User: Please give me the two sequences first, then describe the site.

Reply: The target is a bacterial acetyl-coenzyme A synthetase, possibly just one domain of it.

Target sequence: MDEDGYFWFVGRADDVIISAGYRIGPFEVESALLEHPAVLESAVVASPHPERGAIVKAFVRLRPGVVPSEQLVRELQEHVKRTTAPYKYPREIEFVEDLPKTVSGKIRRVELRQREWERKGYRSSSS

The binder is a 65-residue minibinder.

Starting binder sequence: SPRDEEFLRIYIPIYDETNAVIREFERELRRSGGRDRRVARKLREFRRHREMFRNLILELLRRRQ

This is the structural model for those sequences.
Amino acid sequence: MDEDGYFWFVGRADDVIISAGYRIGPFEVESALLEHPAVLESAVVASPHPERGAIVKAFVRLRPGVVPSEQLVRELQEHVKRTTAPYKYPREIEFVEDLPKTVSGKIRRVELRQREWERKGYRSSSS
Amino acid sequence: SPRDEEFLRIYIPIYDETNAVIREFERELRRSGGRDRRVARKLREFRRHREMFRNLILELLRRRQ
Repeated sequence: MDEDGYFWFVGRADDVIISAGYRIGPFEVESALLEHPAVLESAVVASPHPERGAIVKAFVRLRPGVVPSEQLVRELQEHVKRTTAPYKYPREIEFVEDLPKTVSGKIRRVELRQREWERKGYRSSSS
Repeated sequence: SPRDEEFLRIYIPIYDETNAVIREFERELRRSGGRDRRVARKLREFRRHREMFRNLILELLRRRQ
């Protein structure tokens, strides 16, 4: 079996993002973002969305000297579309100074996802 | 159904944008005389993505009157 056929089984199944009925692997999006020269590191998680169920959200740490901008957001989104596929691009990008990490240095994606759920899930349900 | 129409509004732009990228890869491959193996591999991958969304769209359209 080629690696594409078993990719999501080798990774954590709960890391797969389901948006409007289609599946997106966050690792592929993270890897595409890292190929862009402005990006130092990235983490991709599901973020709640009322119509799509979830959207792809990327937290991006930029290389020193790179200035965050709306133009850069669009550039990163276009880069992901061409590198992976138009349906996989991060619909939201948040630039961060640092990413939360375990003592072993691994990015704490569960924490990022939980923060997104709290930020959006509770506020969306109050309306 | 209203839900189906919402999904069509999501899927059709994805399909269209995937087509646009496929056309760019096709132009690149033609410029290389068919020899750029990386572009050829990307083109096959994107055509599979297009097929997935084509099938989703067609299923929703079959449910319409």

Two binder helices make the contacts. Along helix 1, Phe7, Ile10 and Tyr11 meet the target's loop at Ala20, and Ile14 reaches the target's Tyr22 and Tyr87. Further along, Glu17 pairs with Lys81 and Glu24 with Arg82. On helix 2, Phe46 covers Arg82, Thr84, Ala85 and Pro86, while His49, Met52 and Phe53 gather around Tyr87. The target surface is therefore mixed: greasy and aromatic patches beside positive charges, with acidic Glu51 and Glu78 nearby.

User: How far can I trust what you say about each mutation?

Reply: Treat it as prediction. The complexes are modelled, and each variant is ranked by how good its modelled interface looks; nothing here is measured. Whether any of these designs really binds is unknown.

User: Start with helix 1. What does E24D do, swapping one acid for a shorter one?

Reply: It ranks level with the starting design, which stays the current lead. Glu24 forms a salt bridge with the target's Arg82, and Asp24 forms it too. Keeping the negative charge probably explains the lack of change.

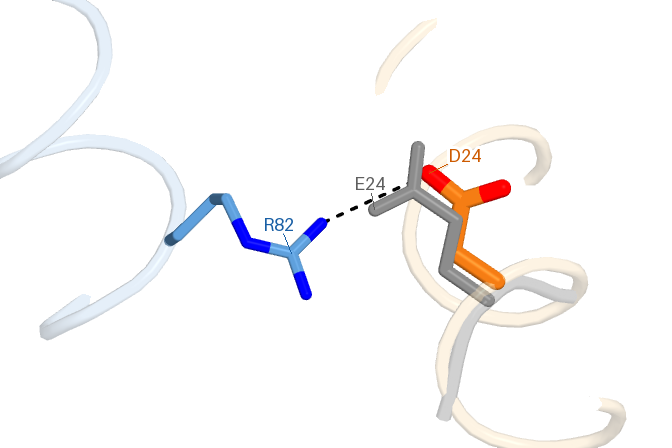
Close-up of E24D, with the old side chain in gray, the new one in orange and the target's Arg82 in blue. Throughout, dashed lines are the polar contacts of just the one model drawn; some don't hold up in repeat predictions, and the text doesn't count them.

User: Next, a pair: E17R on helix 1 and F46Y on helix 2. How does that variant do?

Reply: The predicted effect is strongly negative, so the current lead is unchanged. Glu17 has a salt bridge with the target's Lys81 and also packs against Lys81 and Pro86, though it sits close to the like-charged Glu78. Phe46 covers Arg82, Thr84, Ala85 and Pro86. With both mutations, the model finds no binding arrangement it can trust, so the new contacts can't be read. Placing Arg17 near Lys81 would set positive against positive, a likely problem, but the pair doesn't show how much each mutation contributes.

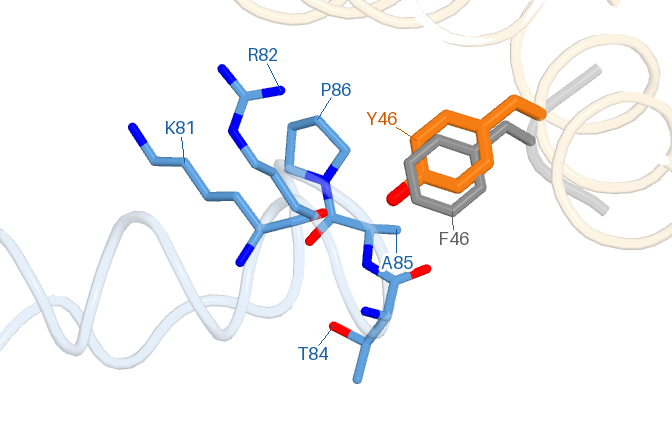
Close-up of F46Y laid onto the earlier design's pose, with the target's Lys81, Arg82, Thr84, Ala85 and Pro86.

User: What about F7Y together with M52E?

Reply: This variant ranks far lower than the current lead, which is kept. Phe7 rests on the target's Ala20, and Met52 on helix 2 packs against Tyr87. Once both change, the predicted pose is too uncertain to interpret. A charged Glu52 is a poor match for Met52's greasy contact with an aromatic ring, which may be part of the trouble. F7Y can't be judged from this pair.

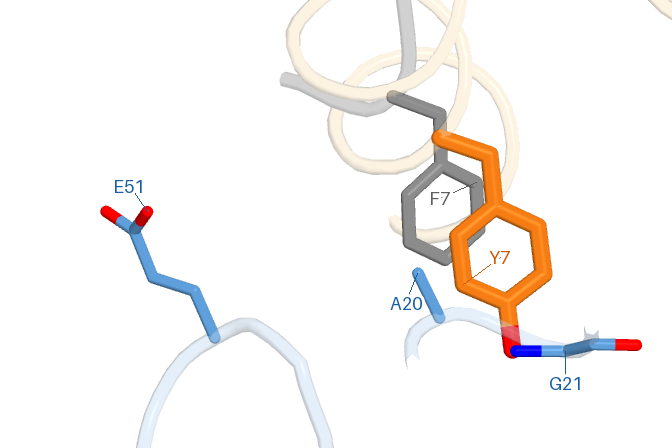
Close-up of F7Y, with the target's Ala20, Gly21 and Glu51.

User: And F46I alone, one hydrophobic residue for another?

Reply: It is strongly disfavored by the calculation, and Phe46 stays in the current lead. Phe46 spreads over Arg82, Thr84, Ala85 and Pro86 of the target. With Ile46, the model no longer commits to a bound pose. Ile is smaller and lacks an aromatic ring, so it probably can't replace that broad coverage.

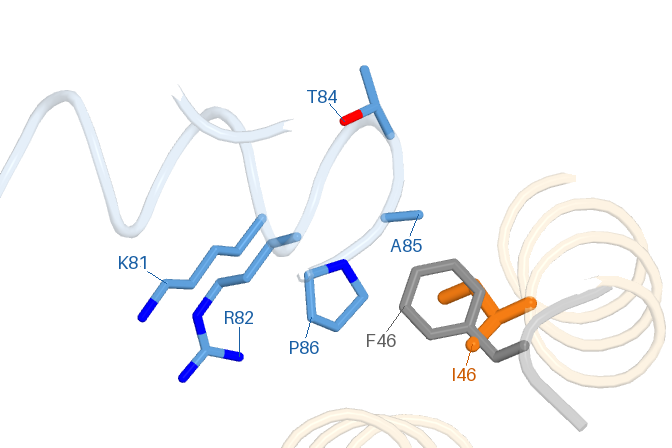
Close-up of F46I, with the target's Lys81, Arg82, Thr84, Ala85 and Pro86.

User: Try M52H, also by itself.

Reply: M52H is expected to hurt badly, and the current lead stands. Met52 packs on the target's Tyr87; His52 instead hydrogen-bonds to Tyr22. The binder also shifts. His49 gains packing on Pro86, but Phe7 and Tyr11 lose theirs on the target's Ala20, and Ile14 loses Tyr22. The new polar contact apparently doesn't make up for the packing lost across the interface.

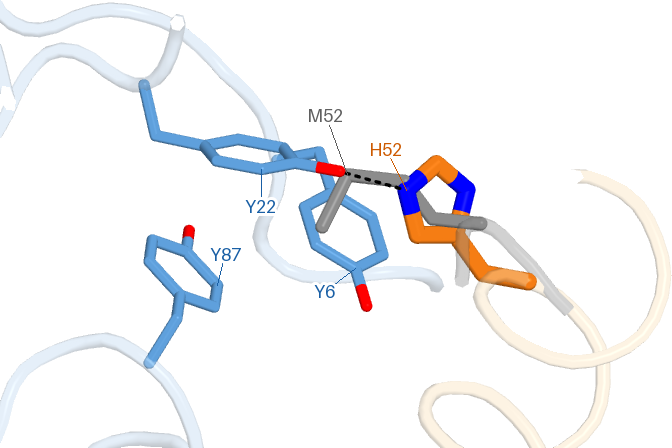
Close-up of M52H, with the target's Tyr6, Tyr22 and Tyr87.

User: Does a bulkier hydrophobic residue suit that position? Consider M52F with A20V, the latter in the binder.

Reply: That variant underperforms the current lead by a wide margin in silico, so neither mutation is carried forward. The binder's Ala20 has no steady contact with the target, whereas Met52 packs on Tyr87. The prediction for the double mutant is too unsure to show where Val20 or Phe52 would sit. The contacts therefore don't explain the drop, and the two mutations can't be separated.

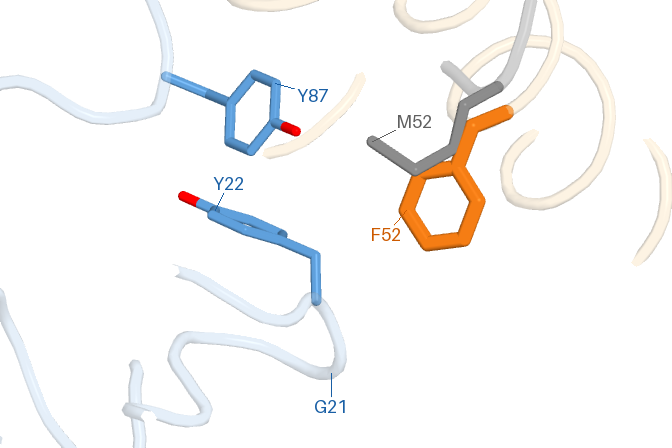
Close-up of M52F, with the target's Gly21, Tyr22 and Tyr87.

User: Back near the start of helix 1, what happens with E6A plus I10V?

Reply: The calculation ranks it far lower, leaving the current lead in place. Glu6 packs against the target's Glu51 despite their like charges, and Ile10 packs on Ala20 and Arg52. The changed binder has no dependable predicted pose. Both replacements are smaller, so reduced packing is a plausible cause, but the pair leaves open which one matters.

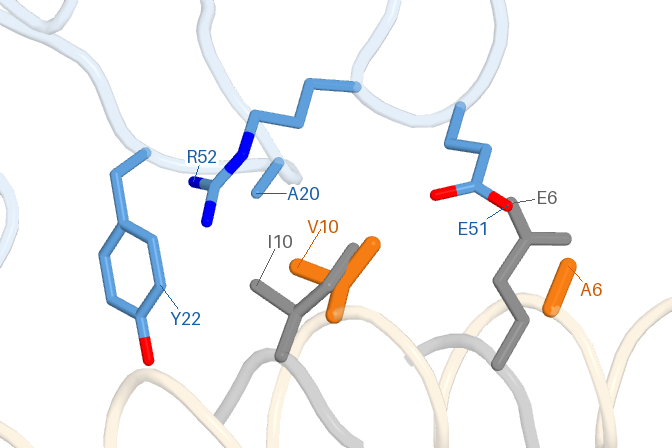
Close-up of E6A and I10V, with the target's Ala20, Tyr22, Glu51 and Arg52.

User: Now F7Y again, this time with V21F on the same helix.

Reply: This one is favored by the calculation and becomes the current lead. Tyr7 keeps Phe7's packing on the target's Ala20. At position 21, Val only grazes Pro86, while Phe21 packs on Lys81, Arg82 and Pro86. Two contacts disappear: Tyr11's packing on Ala20 and Lys42's hydrogen bond to the backbone of Thr83. The larger surface of Phe21 is a likely source of the gain, though the pair alone can't prove it.

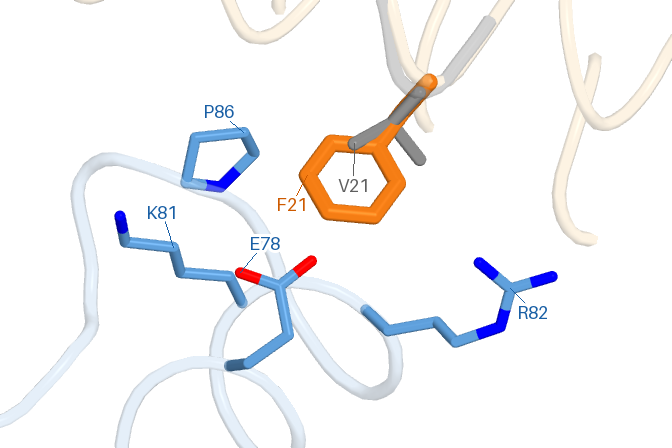
Close-up of V21F, with the target's Glu78, Lys81, Arg82 and Pro86.

User: With Tyr7 and Phe21 now in place, how does E24D with F53M fare?

Reply: It falls far below the current lead in the ranking and is not adopted. Phe53 packs on the target's Tyr22 and Tyr87, but Met53 makes only slight contact with Tyr22. Asp24 has no steady contact, so the salt bridge with Arg82 is gone. Ile14 also loses Tyr22, Phe46 loses Ala85 and His49 loses Tyr87. Losing an aromatic side chain between two tyrosines may matter most, since E24D alone was neutral in the starting design, but that is an inference across different backgrounds.

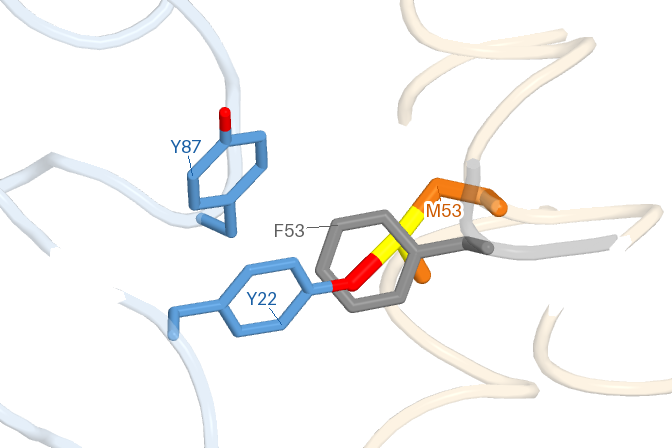
Close-up of F53M, with the target's Tyr22 and Tyr87.

User: What if Ile10 grows and Met52 shrinks, as I10F plus M52A?

Reply: The predicted effect is severely negative, and the current lead is retained. Ile10 packs on the target's Ala20 and Arg52, and Met52 on Tyr87. No reliable pose emerges for the variant, so Phe10's fit can't be seen. Ala52 is probably too small to replace Met52's packing, but the loss can't be assigned to one mutation.

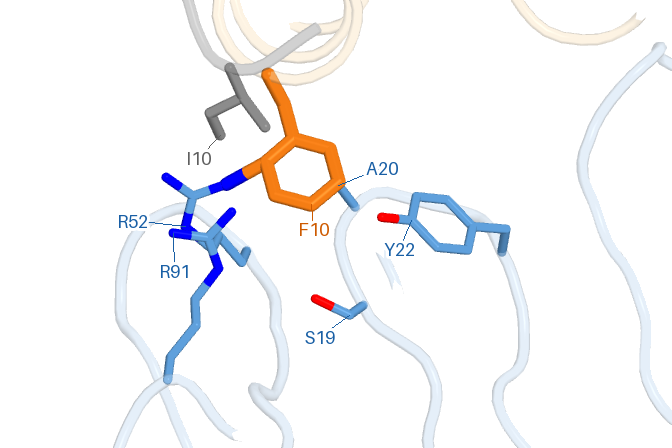
Close-up of I10F, with the target's Ser19, Ala20, Tyr22, Arg52 and Arg91.

User: Position 21 again: what does F21S do by itself?

Reply: It is expected to hurt a great deal, so Phe21 stays in the current lead. Phe21's packing on the target's Lys81, Arg82 and Pro86 shrinks to a light touch on Pro86. Lys42 regains its hydrogen bond to the backbone of Thr83, yet the ranking still drops sharply. Ser is small and polar, so it likely leaves this patch uncovered. Because Tyr7 is unchanged here, the result ties the loss to position 21.

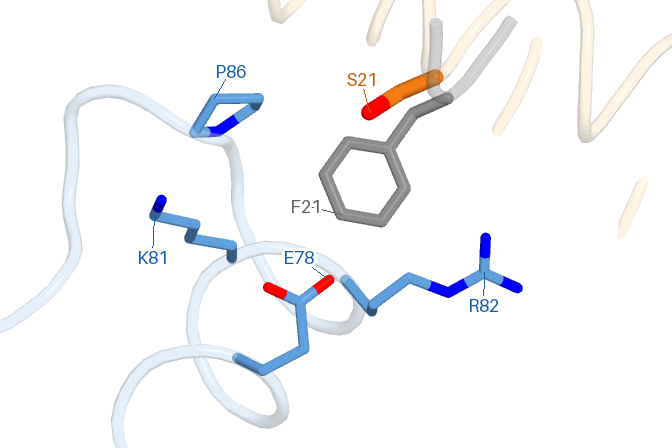
Close-up of F21S, with the target's Glu78, Lys81, Arg82 and Pro86.

User: And E6T, which removes a negative charge?

Reply: E6T outperforms the current lead in silico and takes its place. Glu6 packs on the target's Glu51 while carrying the same charge. Thr6 keeps the packing without the charge, so relief from repulsion is the probable reason for the gain.

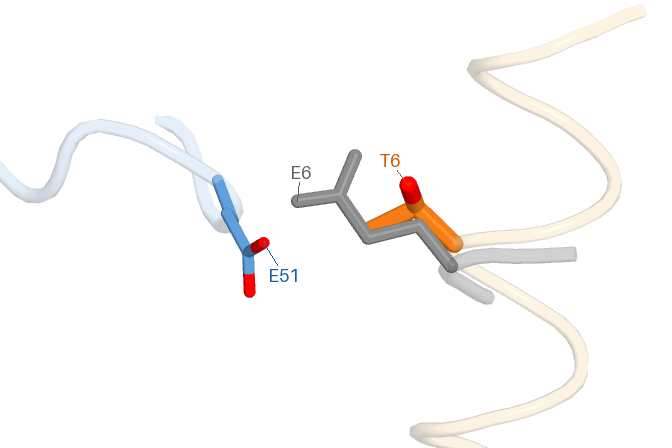
Close-up of E6T, with the target's Glu51.

User: From that design, take E17D with A20R, both on helix 1.

Reply: The variant ranks lower, and the current lead doesn't change. Asp17 keeps the salt bridge with the target's Lys81 and the packing on Pro86, but loses its packing on Lys81. Arg20 gains a salt bridge with Glu78, though it also sits near the like-charged Lys81. Elsewhere, Arg9 pairs with Glu51 and Lys42 bonds to the backbone of Thr83. Met52 trades Tyr87 for Tyr22, Ile14 loses Tyr22 and Phe46 loses Ala85. The added charge pairs apparently don't offset the weaker packing, but this variant can't say which mutation is responsible.

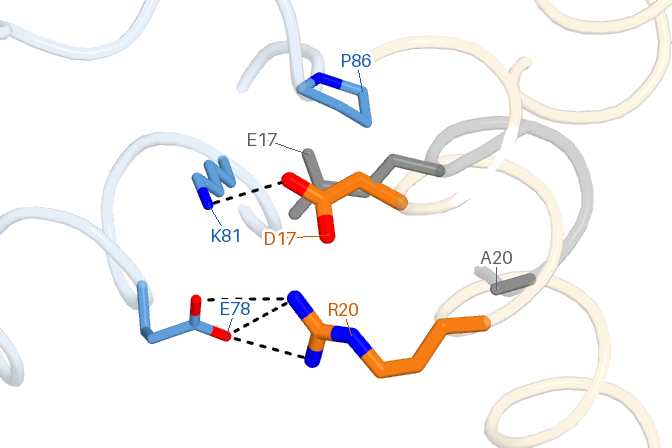
Close-up of E17D and A20R, with the target's Glu78, Lys81 and Pro86.

User: Does A20R do any better alongside H49N?

Reply: No, the predicted effect is again negative, and both mutations are left out. Arg20 forms its salt bridge with the target's Glu78, and Arg9 gains one with Glu51. Meanwhile, His49's packing on Ala85 and Tyr87 fades to marginal contact with Asn49. Asn is smaller and lacks an aromatic ring, which could explain the weaker packing. The share due to Arg20 remains unknown.

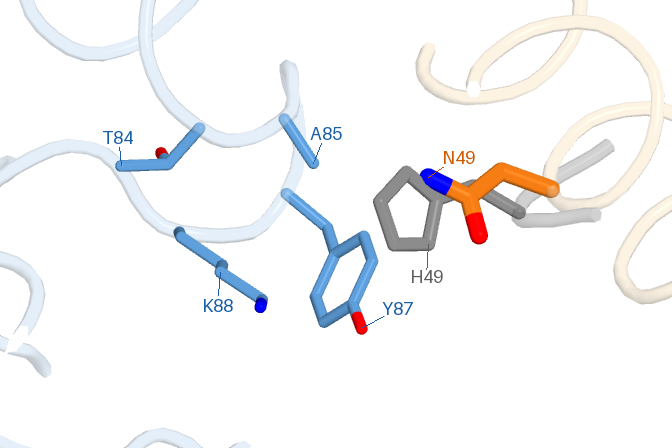
Close-up of H49N, with the target's Thr84, Ala85, Tyr87 and Lys88.

User: Could larger aromatics help helix 1? Take Y11W with E24Y.

Reply: The calculation strongly disfavors this variant, so Tyr11 and Glu24 remain. Trp11 keeps the hydrogen bond to the backbone of the target's Ala20 and packs on Ala20, Tyr22 and Tyr87, more than Tyr11 does. Tyr24, however, has only faint contact with Arg82 in place of a salt bridge, and Glu28 loses its own salt bridge there. Arg9 gains Glu51, while Met52 and Leu56 gain Tyr22; Ile14 loses Tyr22 and Phe46 loses Ala85. Replacing an acid next to Arg82 with a neutral residue is a likely cost, but the pair doesn't isolate it.

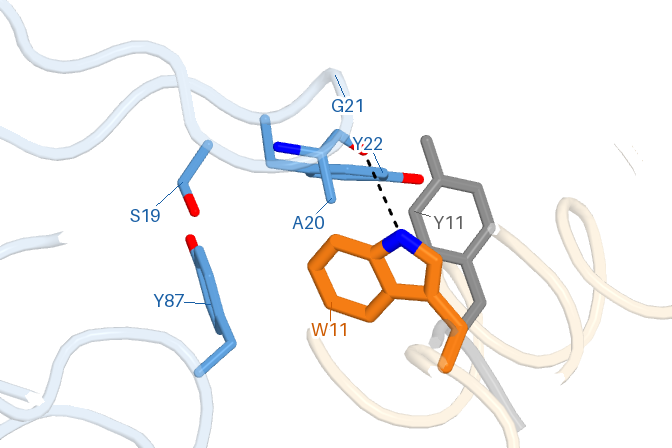
Close-up of Y11W, with the target's Ser19, Ala20, Gly21, Tyr22 and Tyr87.

User: What about E17A with F46K?

Reply: It ranks far below the current lead, which carries on unchanged. Ala17 can't form Glu17's salt bridge with the target's Lys81, and Lys46 would bring positive charge to a spot where Phe46 packs on Arg82, Thr84, Ala85 and Pro86. The model offers no trustworthy pose, so actual replacement contacts are unknown. Lost charge pairing and added repulsion are both plausible causes, and they can't be told apart here.

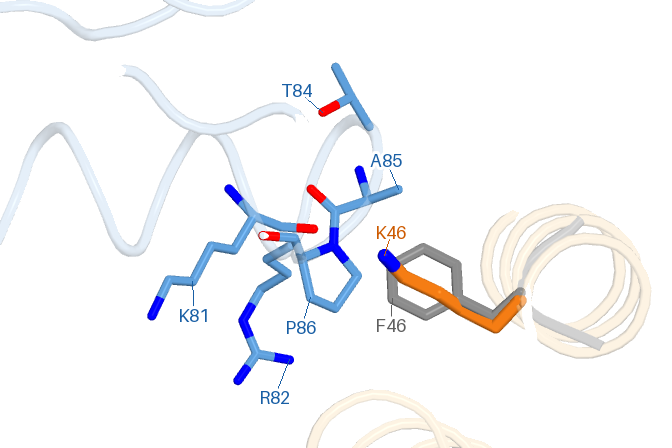
Close-up of F46K laid onto the earlier design's pose, with the target's Lys81, Arg82, Thr84, Ala85 and Pro86.

User: And F25M with H49N?

Reply: This pair underperforms in silico, and the current lead is kept. Phe25 packs on the target's Arg82, while Met25 has no lasting contact. Asn49 holds on to Tyr87 but loses Ala85. Reduced packing at both positions fits the lower ranking, without showing which counts more.

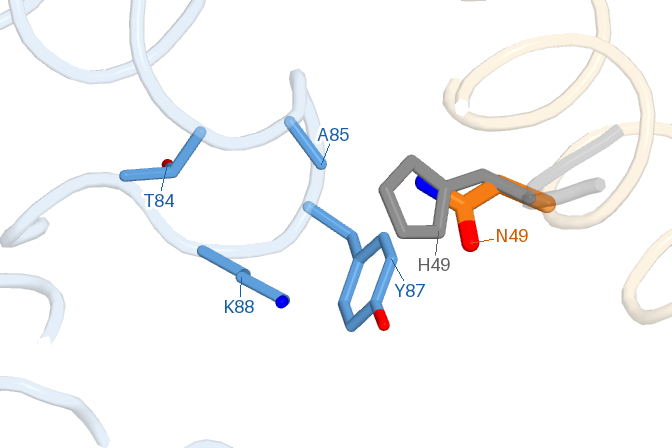
Close-up of H49N, with the target's Thr84, Ala85, Tyr87 and Lys88.

User: What does E17D do without a partner mutation?

Reply: It is disfavored by the calculation, so Glu17 stays. Asp17 retains the salt bridge with the target's Lys81 and the packing on Pro86, but not the packing on Lys81. The shorter side chain probably gives up useful contact even though the charge is preserved.

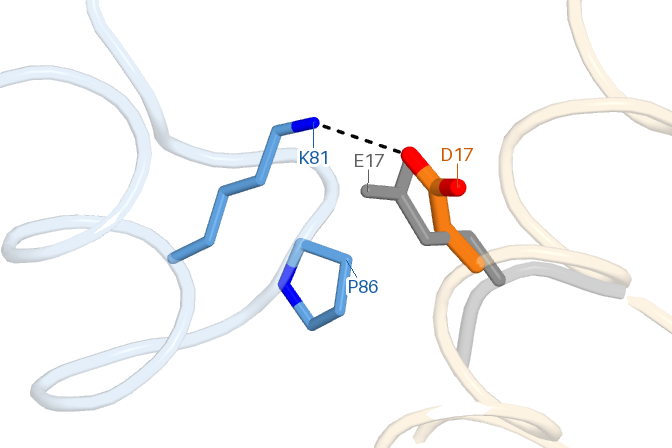
Close-up of E17D, with the target's Lys81 and Pro86.

User: Which design ranks highest overall?

Reply: The one carrying E6T, F7Y and V21F together. It is predicted to be far better than the starting design, and its modelled interface is confident.

Best design sequence: SPRDETYLRIYIPIYDETNAFIREFERELRRSGGRDRRVARKLREFRRHREMFRNLILELLRRRQ

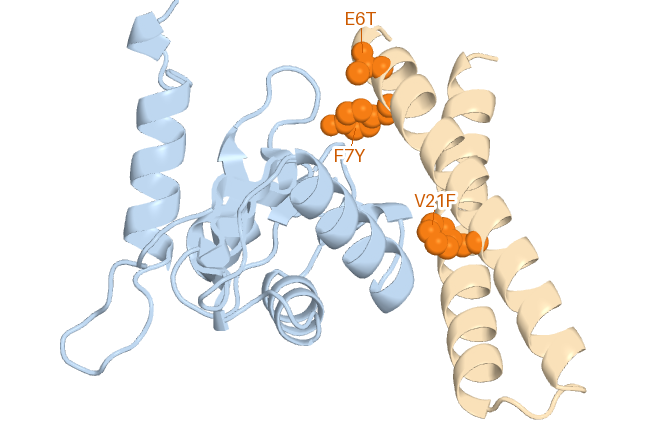
The whole complex, with the target in pale blue, the binder in pale orange and the side chains that differ from the start as orange spheres.

User: So what does this target want from a binder?

Reply: The predictions favor broad hydrophobic packing, framed by acids that face the target's Lys81 and Arg82.

On helix 1, Phe21 is the clearest improvement to packing: it covers Lys81, Arg82 and Pro86, and Ser there is strongly disfavored. Glu17 suits Lys81, where even Asp ranks lower. An acid at position 24 suits Arg82; Asp matches Glu in the starting design, though not necessarily in later ones. Near Glu51, uncharged Thr6 ranks above Glu6. Tyr7 is compatible with the best design, but its own contribution is unresolved. Ile10 and Tyr11 are worth keeping, with the caution that their replacements were only judged in pairs.

On helix 2, Phe46 should stay: Ile alone ranks far lower, and Tyr and Lys do too in pairs. Met52 is similarly sensitive, since His alone is strongly disfavored and Glu, Phe and Ala fare badly in combinations. Phe53 and His49 appear to support the packing around Tyr87, though their mutations also came with others.

What to avoid is shrinking the side chains that cover Tyr87 and Pro86, placing positive charge beside Lys81 or Arg82, or trading packing for a new polar contact. Arg20 shows the need for care: it gains a salt bridge with Glu78, yet both variants containing it rank lower. These are preferences of the predictions, and only experiments can show whether they hold for real binding.